The target is a DprA winged helix domain-containing protein from unclassified Acidobacteriota.

Target sequence, possibly a single domain of the protein: MQAEKPEAEQRNLLVAAALNGSEKKLYELLNTEEPLVIDDIVERSGLNSSEVLATLFTLEMKGIIRQLPGKQFSKVLL

Starting minibinder sequence: SSAEEEFERLASRLKPENRELARRMMRRVVEAPDFTEERLRRFVRALREGLEAARRGGDSPVLASLAAFLYLN

The two are predicted to dock like this:
Amino acid sequence: MQAEKPEAEQRNLLVAAALNGSEKKLYELLNTEEPLVIDDIVERSGLNSSEVLATLFTLEMKGIIRQLPGKQFSKVLL
Amino acid sequence: SSAEEEFERLASRLKPENRELARRMMRRVVEAPDFTEERLRRFVRALREGLEAARRGGDSPVLASLAAFLYLN
């Protein structure tokens, strides 16, 4: 298993540390390579759909995640 | 337009930071290739209904309503 570069790992830790509970949960659930649809995000997060939707928008406005076609989301590669 | 004027009136009831988030959401509606005045009116209605629902709480229910409009419609 390949480890992430030290700089990227440190950046991810700093980003996650600055997020509130719901934001951190979604940030840690999402990844850069496999987009997830909203239904999957709701199911995996255990948050209600309203909280997921508001949290996704906040993360998108922070530039941390991006929306993809088909109502999917992934992390932005920093 | 009257929808944009109503948006600003309703959005003024939000905290400043959430007002700016709501404006970003409205811009996404207005700038979309499939923009229609009807879609903008429906967005403003979602804001109004969210504000009514959140009368006893903070801005989170409002933002959830607007995000639902953007992501699910």
């Amino acid at each position: 298993m390949q480890a992430e570069k030290p700089e990227a790992e440190q950046r991810n830790l700093l980003v996650a540390a600055a997020l509130n509970g719901s934001e951190k949960k979604l940030y840690e659930l999402l990844n850069t390579e496999e987009p997830l649809v909203i239904d999957d995000i709701v199911e995996r997060s255990g948050l209600n759909s309203s909280e997921v939707l508001a949290t996704l928008f906040t993360l998108e406005m922070k530039g941390i995640i991006r929306q993809l076609p088909g109502k999917q989301f992934s992390k932005v590669l920093l | 337009s009257s929808a944009e004027e109503e948006f600003e009136r309703l959005a003024s009831r939000l905290k400043p930071e959430n007002r700016e988030l709501a404006r970003r959401m409205m811009r996404r509606v207005v700038e979309a290739p499939d923009f229609t005045e009807e879609r903008l009116r429906r967005f403003v209605r979602a804001l109004r209904e969210g504000l009514e629902a959140a009368r006893r709480g903070g801005d989170s229910p409002v933002l959830a309503s607007l995000a639902a409009f953007l992501y699910l419609n």

All structures and binding outcomes here come from computer predictions rather than measurements.

## Round 1: A68R

Does A68R, in the binder's fourth helix, affect how it binds the target?

Result: It seems to, and predicted binding improves. Binder Ala68 only grazes target Leu53, whereas arginine rests against that leucine and forms a hydrogen bond with target Ser50. A long, partly nonpolar side chain with a polar tip plausibly suits this mixed surface. A68R becomes part of the baseline, the design on which the next change is made.

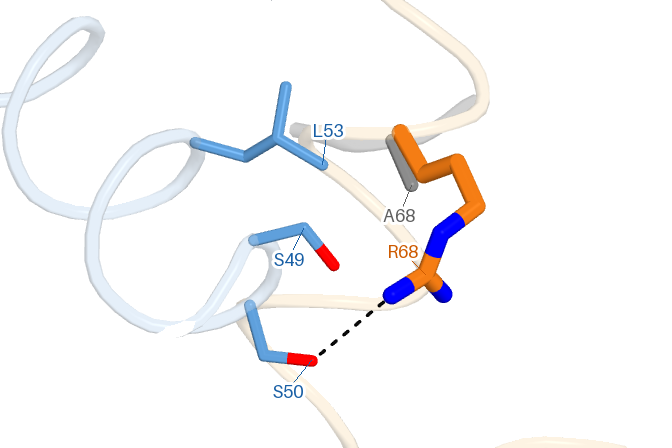
A68R beside target Ser49, Ser50 and Leu53, with the old side chain in gray, the new one in orange and target residues in blue. Dashes in these pictures mark polar contacts in a single prediction; the text counts only contacts that most of the models share.

## Round 2: Y71F

Is the Y71F variant worth synthesizing if the goal is tighter binding?

Result: No, it is predicted to bind far worse. Binder Tyr71, in helix 4, nestles among target Leu53, Leu56, Phe57, Gln67 and Phe73, and hydrogen bonds to target Glu60 and the backbone of Phe57. Phenylalanine keeps the ring but lacks the hydroxyl, and the variant cannot be placed reliably on the target. This suggests that the polar tip matters. The baseline keeps tyrosine.

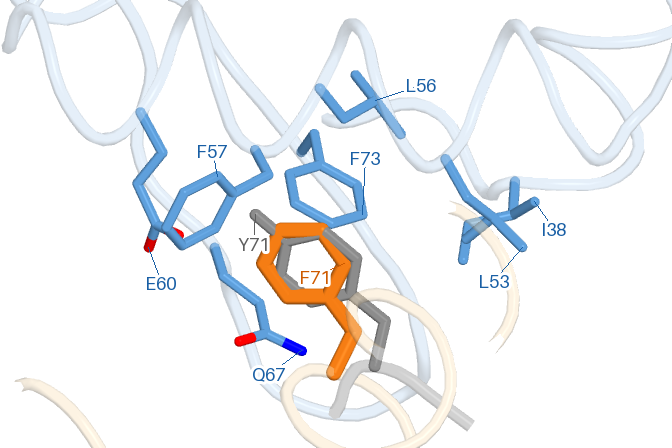
Y71F among target residues including Leu56, Phe57, Glu60 and Phe73.

## Round 3: L21H

What happens to binding when the binder carries L21H in helix 2?

Result: Predicted binding deteriorates sharply. Both leucine and histidine lie against target Phe57, so the contacts alone do not explain the drop. One possibility is that a polar ring is a poor substitute for leucine beside this hydrophobic residue. Leu21 stays in the binder.

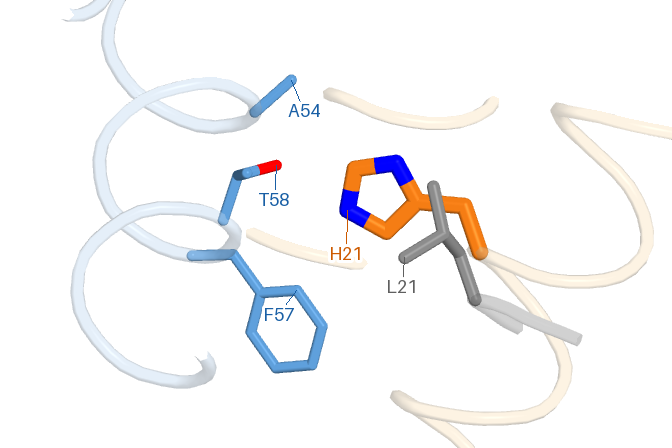
L21H near target Ala54, Phe57 and Thr58.

## Round 4: S60E

Does S60E, in helix 4, make the binder stick better to the target?

Result: Yes, it improves modelled binding. Binder Ser60 has no consistent partner, while the new glutamate sits against target Glu51, putting like charges close together. That would normally be unfavorable, so the benefit may lie elsewhere. Binder Leu21 gains contact with target Thr58, binder Leu63 meets target Ala54, and binder Arg24 hydrogen bonds to the backbone of target Met61.

In exchange, binder Arg68 loses its hydrogen bond to target Ser50, and binder Tyr71 leaves target Leu53. The pattern suggests a shift in how the binder sits. S60E joins A68R in the baseline, so both chains now have a Glu60.

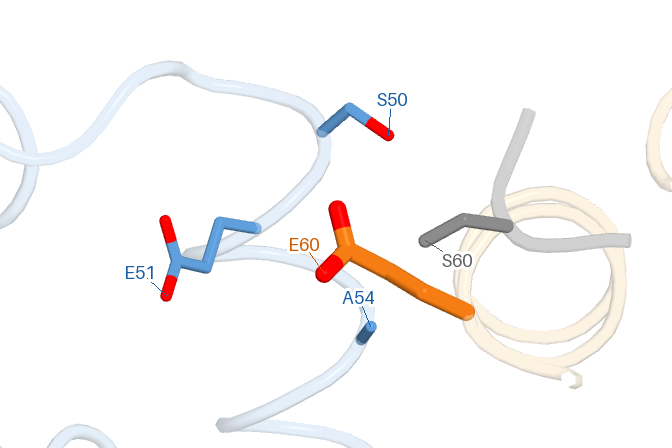
S60E alongside target Ser50, Glu51 and Ala54.

## Round 5: Y71F

What does Y71F do to the interaction now that the baseline includes S60E?

Result: It greatly loosens the predicted interaction. In this baseline, binder Tyr71 touches target Leu56, Phe57, Glu60, Gln67 and Phe73, with hydrogen bonds to target Glu60 and the Leu56 backbone. Removing the hydroxyl again leaves the bound arrangement uncertain, so an aromatic ring alone appears insufficient in either background. The change is dropped.

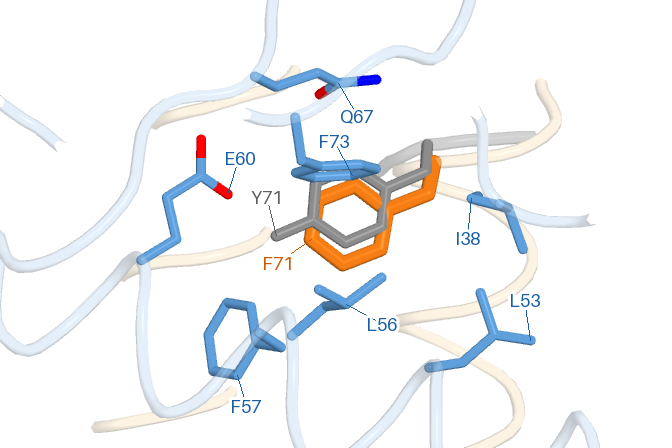
Y71F with surrounding target residues, including Leu56, Glu60, Gln67 and Phe73.

## Round 6: L63Y

What is the expected binding outcome of L63Y, in helix 4?

Result: Binding is expected to be much diminished. Binder Leu63 lies against target Ala54 and Phe57, but the tyrosine variant yields no dependable model of the complex. Its larger, more rigid side chain may not fit the space that leucine occupies, though there are no reliable new contacts to confirm this. The baseline keeps leucine.

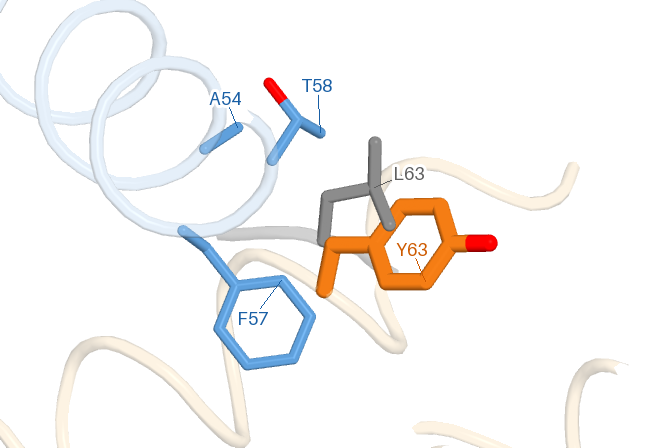
L63Y next to target Ala54, Phe57 and Thr58.

## Round 7: Y71I

Does Y71I alter the binder's hold on the target?

Result: It seems to, with a large fall in computed binding. Isoleucine is hydrophobic, but it has neither tyrosine's flat ring to lay against target Phe57 and Phe73 nor its hydroxyl to offer target Glu60. Either loss could contribute, and the variant has no clear placement on the target. Binder Tyr71 remains.

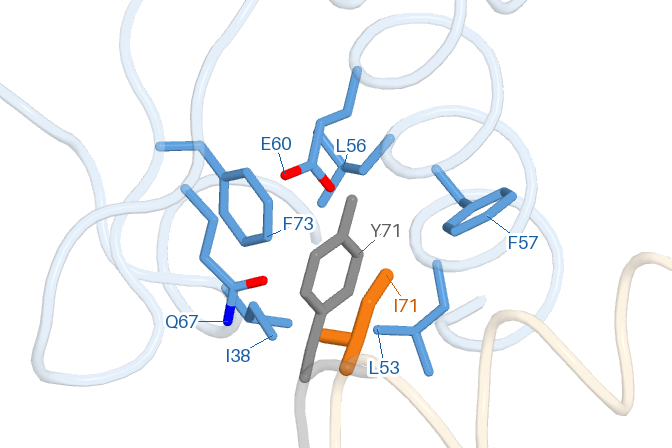
Y71I amid target residues including Phe57, Glu60 and Phe73.

## Round 8: F7L

For tighter binding, is F7L worth making?

Result: Probably not, as predicted binding looks unchanged. Binder position 7 lies in helix 1, where neither phenylalanine nor leucine makes a lasting contact with the target. A level outcome fits a swap of hydrophobic residues away from the interface. The change is not carried forward.

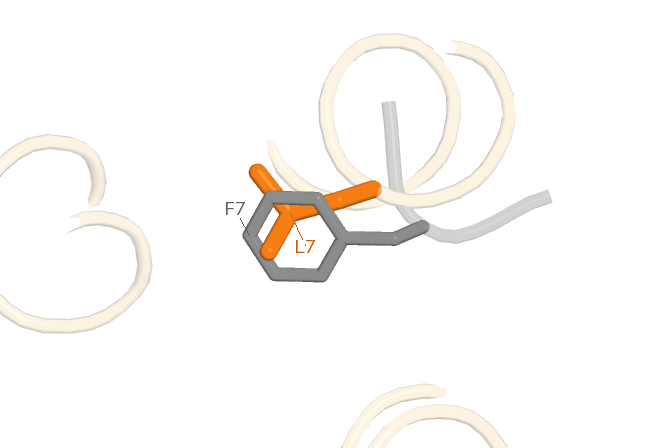
F7L in the binder, with no target residue close enough to show.

## Round 9: R24V

How does binding respond when helix 2 carries R24V?

Result: Modelled binding stays about level. Binder Arg24 leans on target Met61 and hydrogen bonds to its backbone. Valine keeps the packing without the hydrogen bond, which suggests that this bond adds little overall. With no clear gain, the baseline retains arginine.

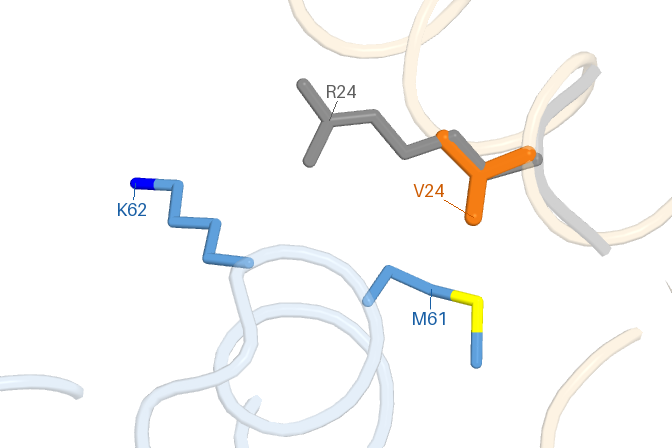
R24V beside target Met61 and Lys62.

## Round 10: Y71Q

Would Y71Q help the binder stick to the target?

Result: No, it makes predicted binding far worse. Glutamine can form hydrogen bonds, but the variant settles into no convincing bound arrangement. Taken with phenylalanine and isoleucine, this suggests that binder position 71 needs both a ring to fill the site around target Phe57 and Phe73 and a polar group that reaches target Glu60. The baseline is unchanged.

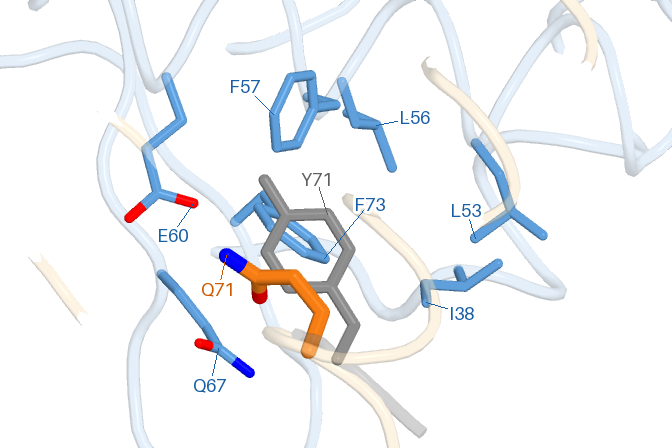
Y71Q overlaid on the earlier design's pose, near target Leu56, Phe57, Glu60 and Phe73.

## Round 11: L66A

What does L66A, in helix 4, do to the interaction?

Result: The computed interaction becomes much looser. Binder Leu66 reaches target Phe57, whereas the shorter alanine has no persistent target contact. Binder Leu63 also loses touch with target Ala54 and Phe57, and binder Leu21 moves from target Thr58 to Phe57.

Binder Arg68 and Tyr71 regain their respective contacts with target Ser50 and Leu53, but these apparently cannot replace the lost hydrophobic packing. The baseline keeps Leu66.

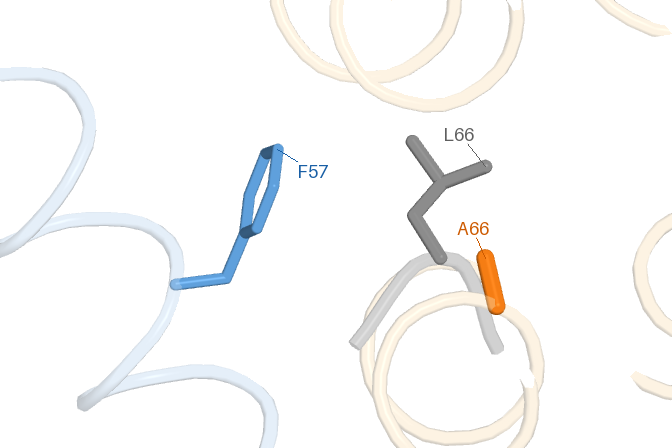
L66A next to target Phe57.

## Round 12: L21M

What binding outcome should we expect from L21M?

Result: Diminished binding is predicted. Binder Leu21 contacts target Thr58 and Met61 in this baseline, while methionine rests on target Phe57 instead. Binder Arg24 loses its hydrogen bond to the target backbone, and binder Glu60 parts from target Glu51. Meanwhile, binder Arg68 recovers target Ser50 and binder Tyr71 recovers target Leu53.

Much of the rearrangement that came with S60E is thus reversed. Since histidine also fared poorly here, leucine's branched shape may matter along with its hydrophobicity. Leucine stays.

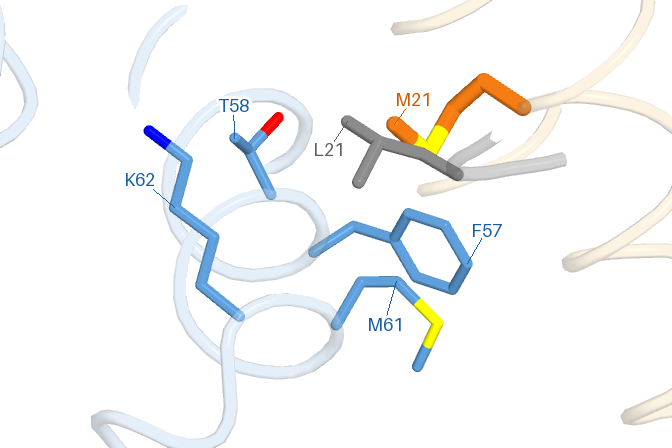
L21M near target Phe57, Thr58, Met61 and Lys62.

## Round 13: E60K

Does E60K in the binder give it a better grip on the target?

Result: No, modelled binding gets worse. Lysine replaces the like-charge pairing with a salt bridge to target Glu51, which looks attractive in isolation. However, binder Leu21 loses target Thr58 and Met61, and binder Leu63 loses target Ala54. Those losses may outweigh both the salt bridge and a new hydrogen bond from binder Tyr71 to the backbone of target Phe57. The baseline keeps glutamate.

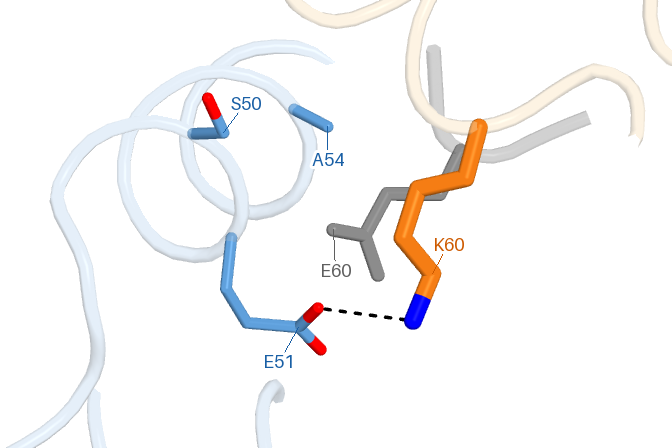
Binder E60K alongside target Ser50, Glu51 and Ala54.

## Round 14: L72D

Is L72D, in helix 4, worth synthesizing for a tighter complex?

Result: No, it is expected to bind much more weakly. Binder Leu72 rests against target Lys71, and aspartate turns that contact into a salt bridge. Elsewhere, binder Leu63 separates from target Ala54 and Phe57, and binder Arg24 loses its hydrogen bond to target Met61, although binder Leu21 picks up target Phe57. The charge pair seems a poor trade for nonpolar packing, and the change is set aside.

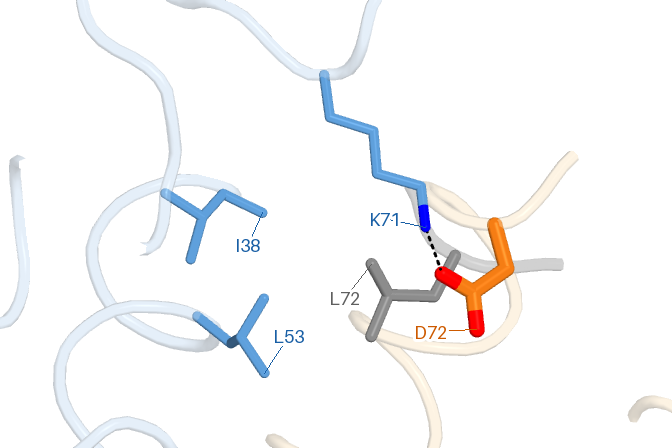
L72D beside target Ile38, Leu53 and Lys71.

## Round 15: E60R

What happens to binding when the binder carries E60R?

Result: Binding deteriorates in the prediction. Where glutamate sits against the like-charged target Glu51, arginine forms a salt bridge, and it also touches target Ala54 and hydrogen bonds to target Thr55. Binder Leu21 gains target Phe57, and binder Arg68 regains its bond to target Ser50.

These gains do not explain the decline, though binder Leu66 does lose contact with target Phe57, which may be costly. The baseline stays as it is.

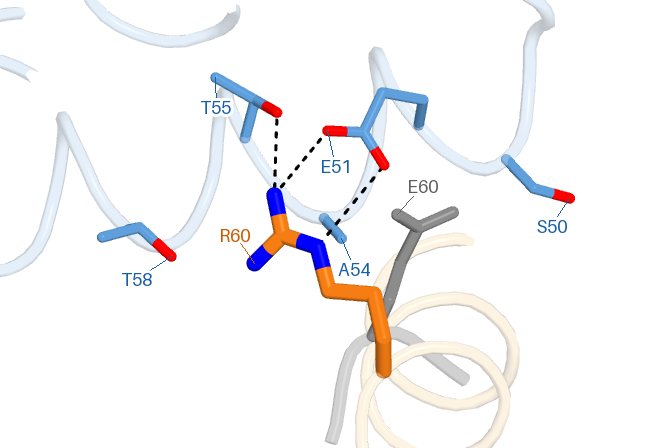
Binder E60R near target Glu51, Ala54 and Thr55.

## Round 16: A67G

Does A67G, in helix 4, make the binder stick better?

Result: Yes, predicted binding improves. Binder Ala67 presses against target Leu53, while glycine only brushes target Leu53 and Phe57. Binder Leu72 also loses contact with target Lys71. The contacts offer no clear reason for the gain, and glycine usually destabilizes helices, but removing the methyl group may let neighboring side chains settle more comfortably. A67G joins A68R and S60E in the baseline.

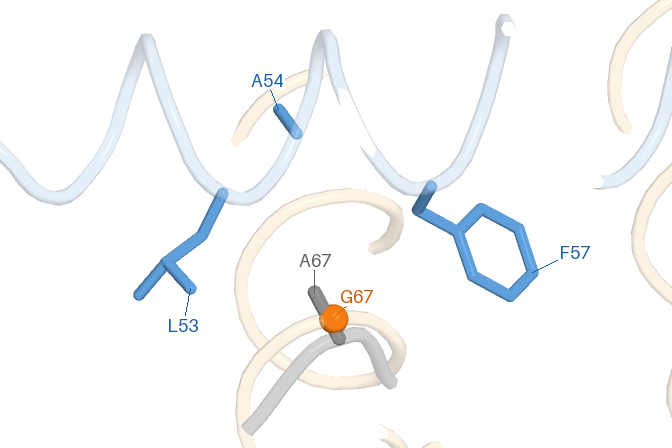
A67G facing target Leu53, Ala54 and Phe57.

## Round 17: F35Y

What does F35Y do to the interaction with the target?

Result: Nothing notable, as the modelled interaction holds. Binder position 35 is in a loop, and neither ring engages the target consistently. Binder Tyr71 regains contact with target Leu53 without an evident benefit. The baseline keeps Phe35.

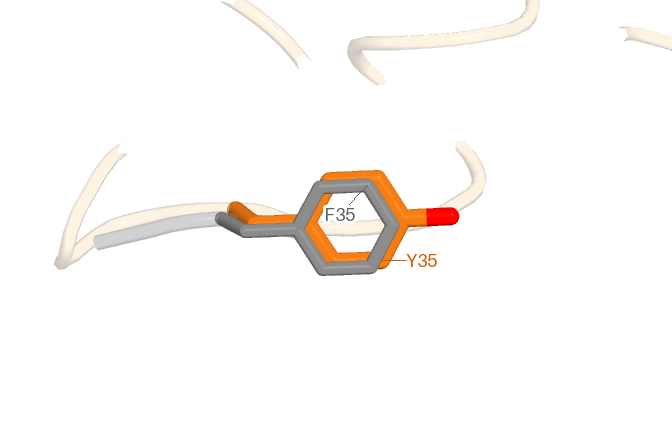
F35Y in the binder, with no target residue near enough to be drawn.

## Round 18: E60K

What is the expected outcome of binder E60K with Gly67 in place?

Result: Binding is expected to be about unchanged. Lysine again swaps the like-charge pairing for a salt bridge with target Glu51. It also touches target Ala54, while binder Tyr71 gains target Leu53.

This time binder Leu21 and Leu63 keep their contacts, which may be why the penalty of round 13 is absent. The same change can behave differently in different backgrounds. Glutamate remains in the baseline.

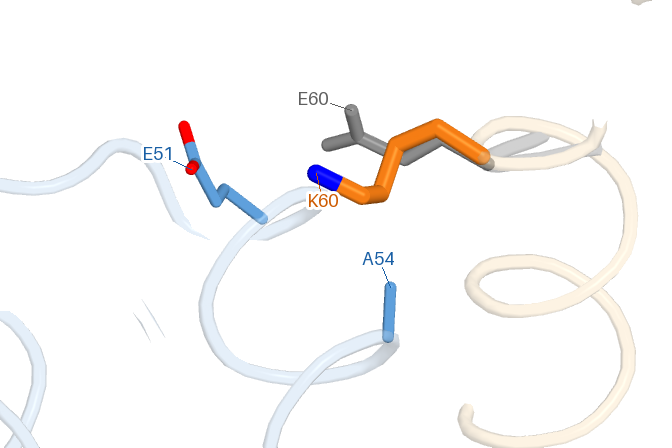
Binder E60K next to target Glu51 and Ala54.

## Round 19: L70F

Does L70F, in helix 4, affect binding to the target?

Result: It seems to, and predicted binding weakens greatly. Both side chains contact target Phe57. With phenylalanine, however, binder Tyr71 loses its hydrogen bond to the backbone of target Leu56 and binder Leu21 leaves target Thr58, while binder Leu72 regains target Lys71. The bulkier ring may disturb the fit of its neighbors. The baseline keeps Leu70.

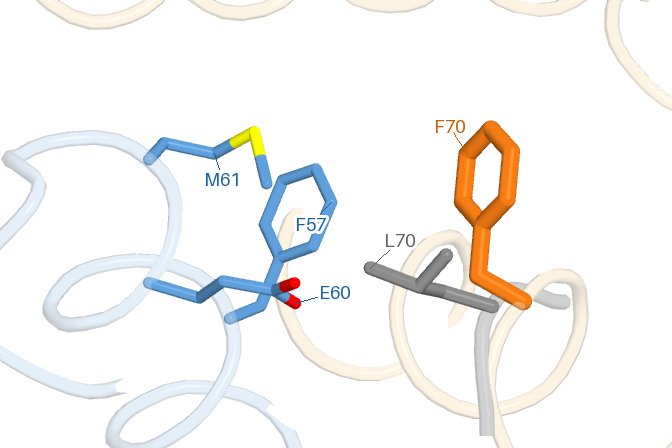
L70F beside target Phe57, Glu60 and Met61.

## The final design

The best design is the baseline from round 16, carrying S60E, A67G and A68R. It is predicted to bind far better than the starting design, and its interface is modelled with confidence.

Final sequence: SSAEEEFERLASRLKPENRELARRMMRRVVEAPDFTEERLRRFVRALREGLEAARRGGDEPVLASLGRFLYLN

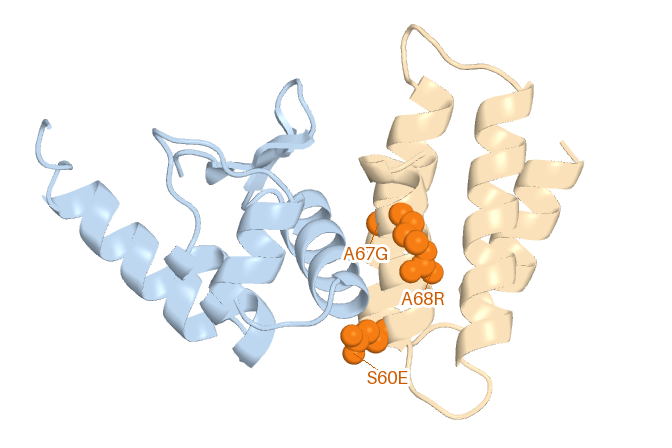
The whole final complex, with the target in pale blue, the binder in pale orange and the changes S60E, A67G and A68R as orange spheres.

## What this target wants from a binder

The predictions favor a closely fitted hydrophobic surface, built from binder helices 2 and 4, over target Leu53, Ala54, Phe57 and Met61. Binder Tyr71 appears to anchor it, combining aromatic packing with a hydrogen bond to target Glu60. Leucine is preferred over the alternatives tried at binder positions 21, 63, 66, 70 and 72. Binder Met25 and Ala64 add packing, and binder Arg28 forms a salt bridge with target Glu60, though these positions were never varied.

Near target Leu53, the predictions favor a tiny glycine at binder position 67 and a long arginine at 68. At binder position 60, glutamate is preferred to serine or arginine, and lysine matches it only once Gly67 is present. Binder positions 7, 24 and 35 tolerate the changes tried.

For tight predicted binding, avoid removing the ring or hydroxyl of binder Tyr71, or replacing the interface leucines with bulkier, smaller or polar residues. Be wary, too, of adding a salt bridge at the expense of packing, since none of those introduced to target Glu51 or Lys71 improves predicted binding.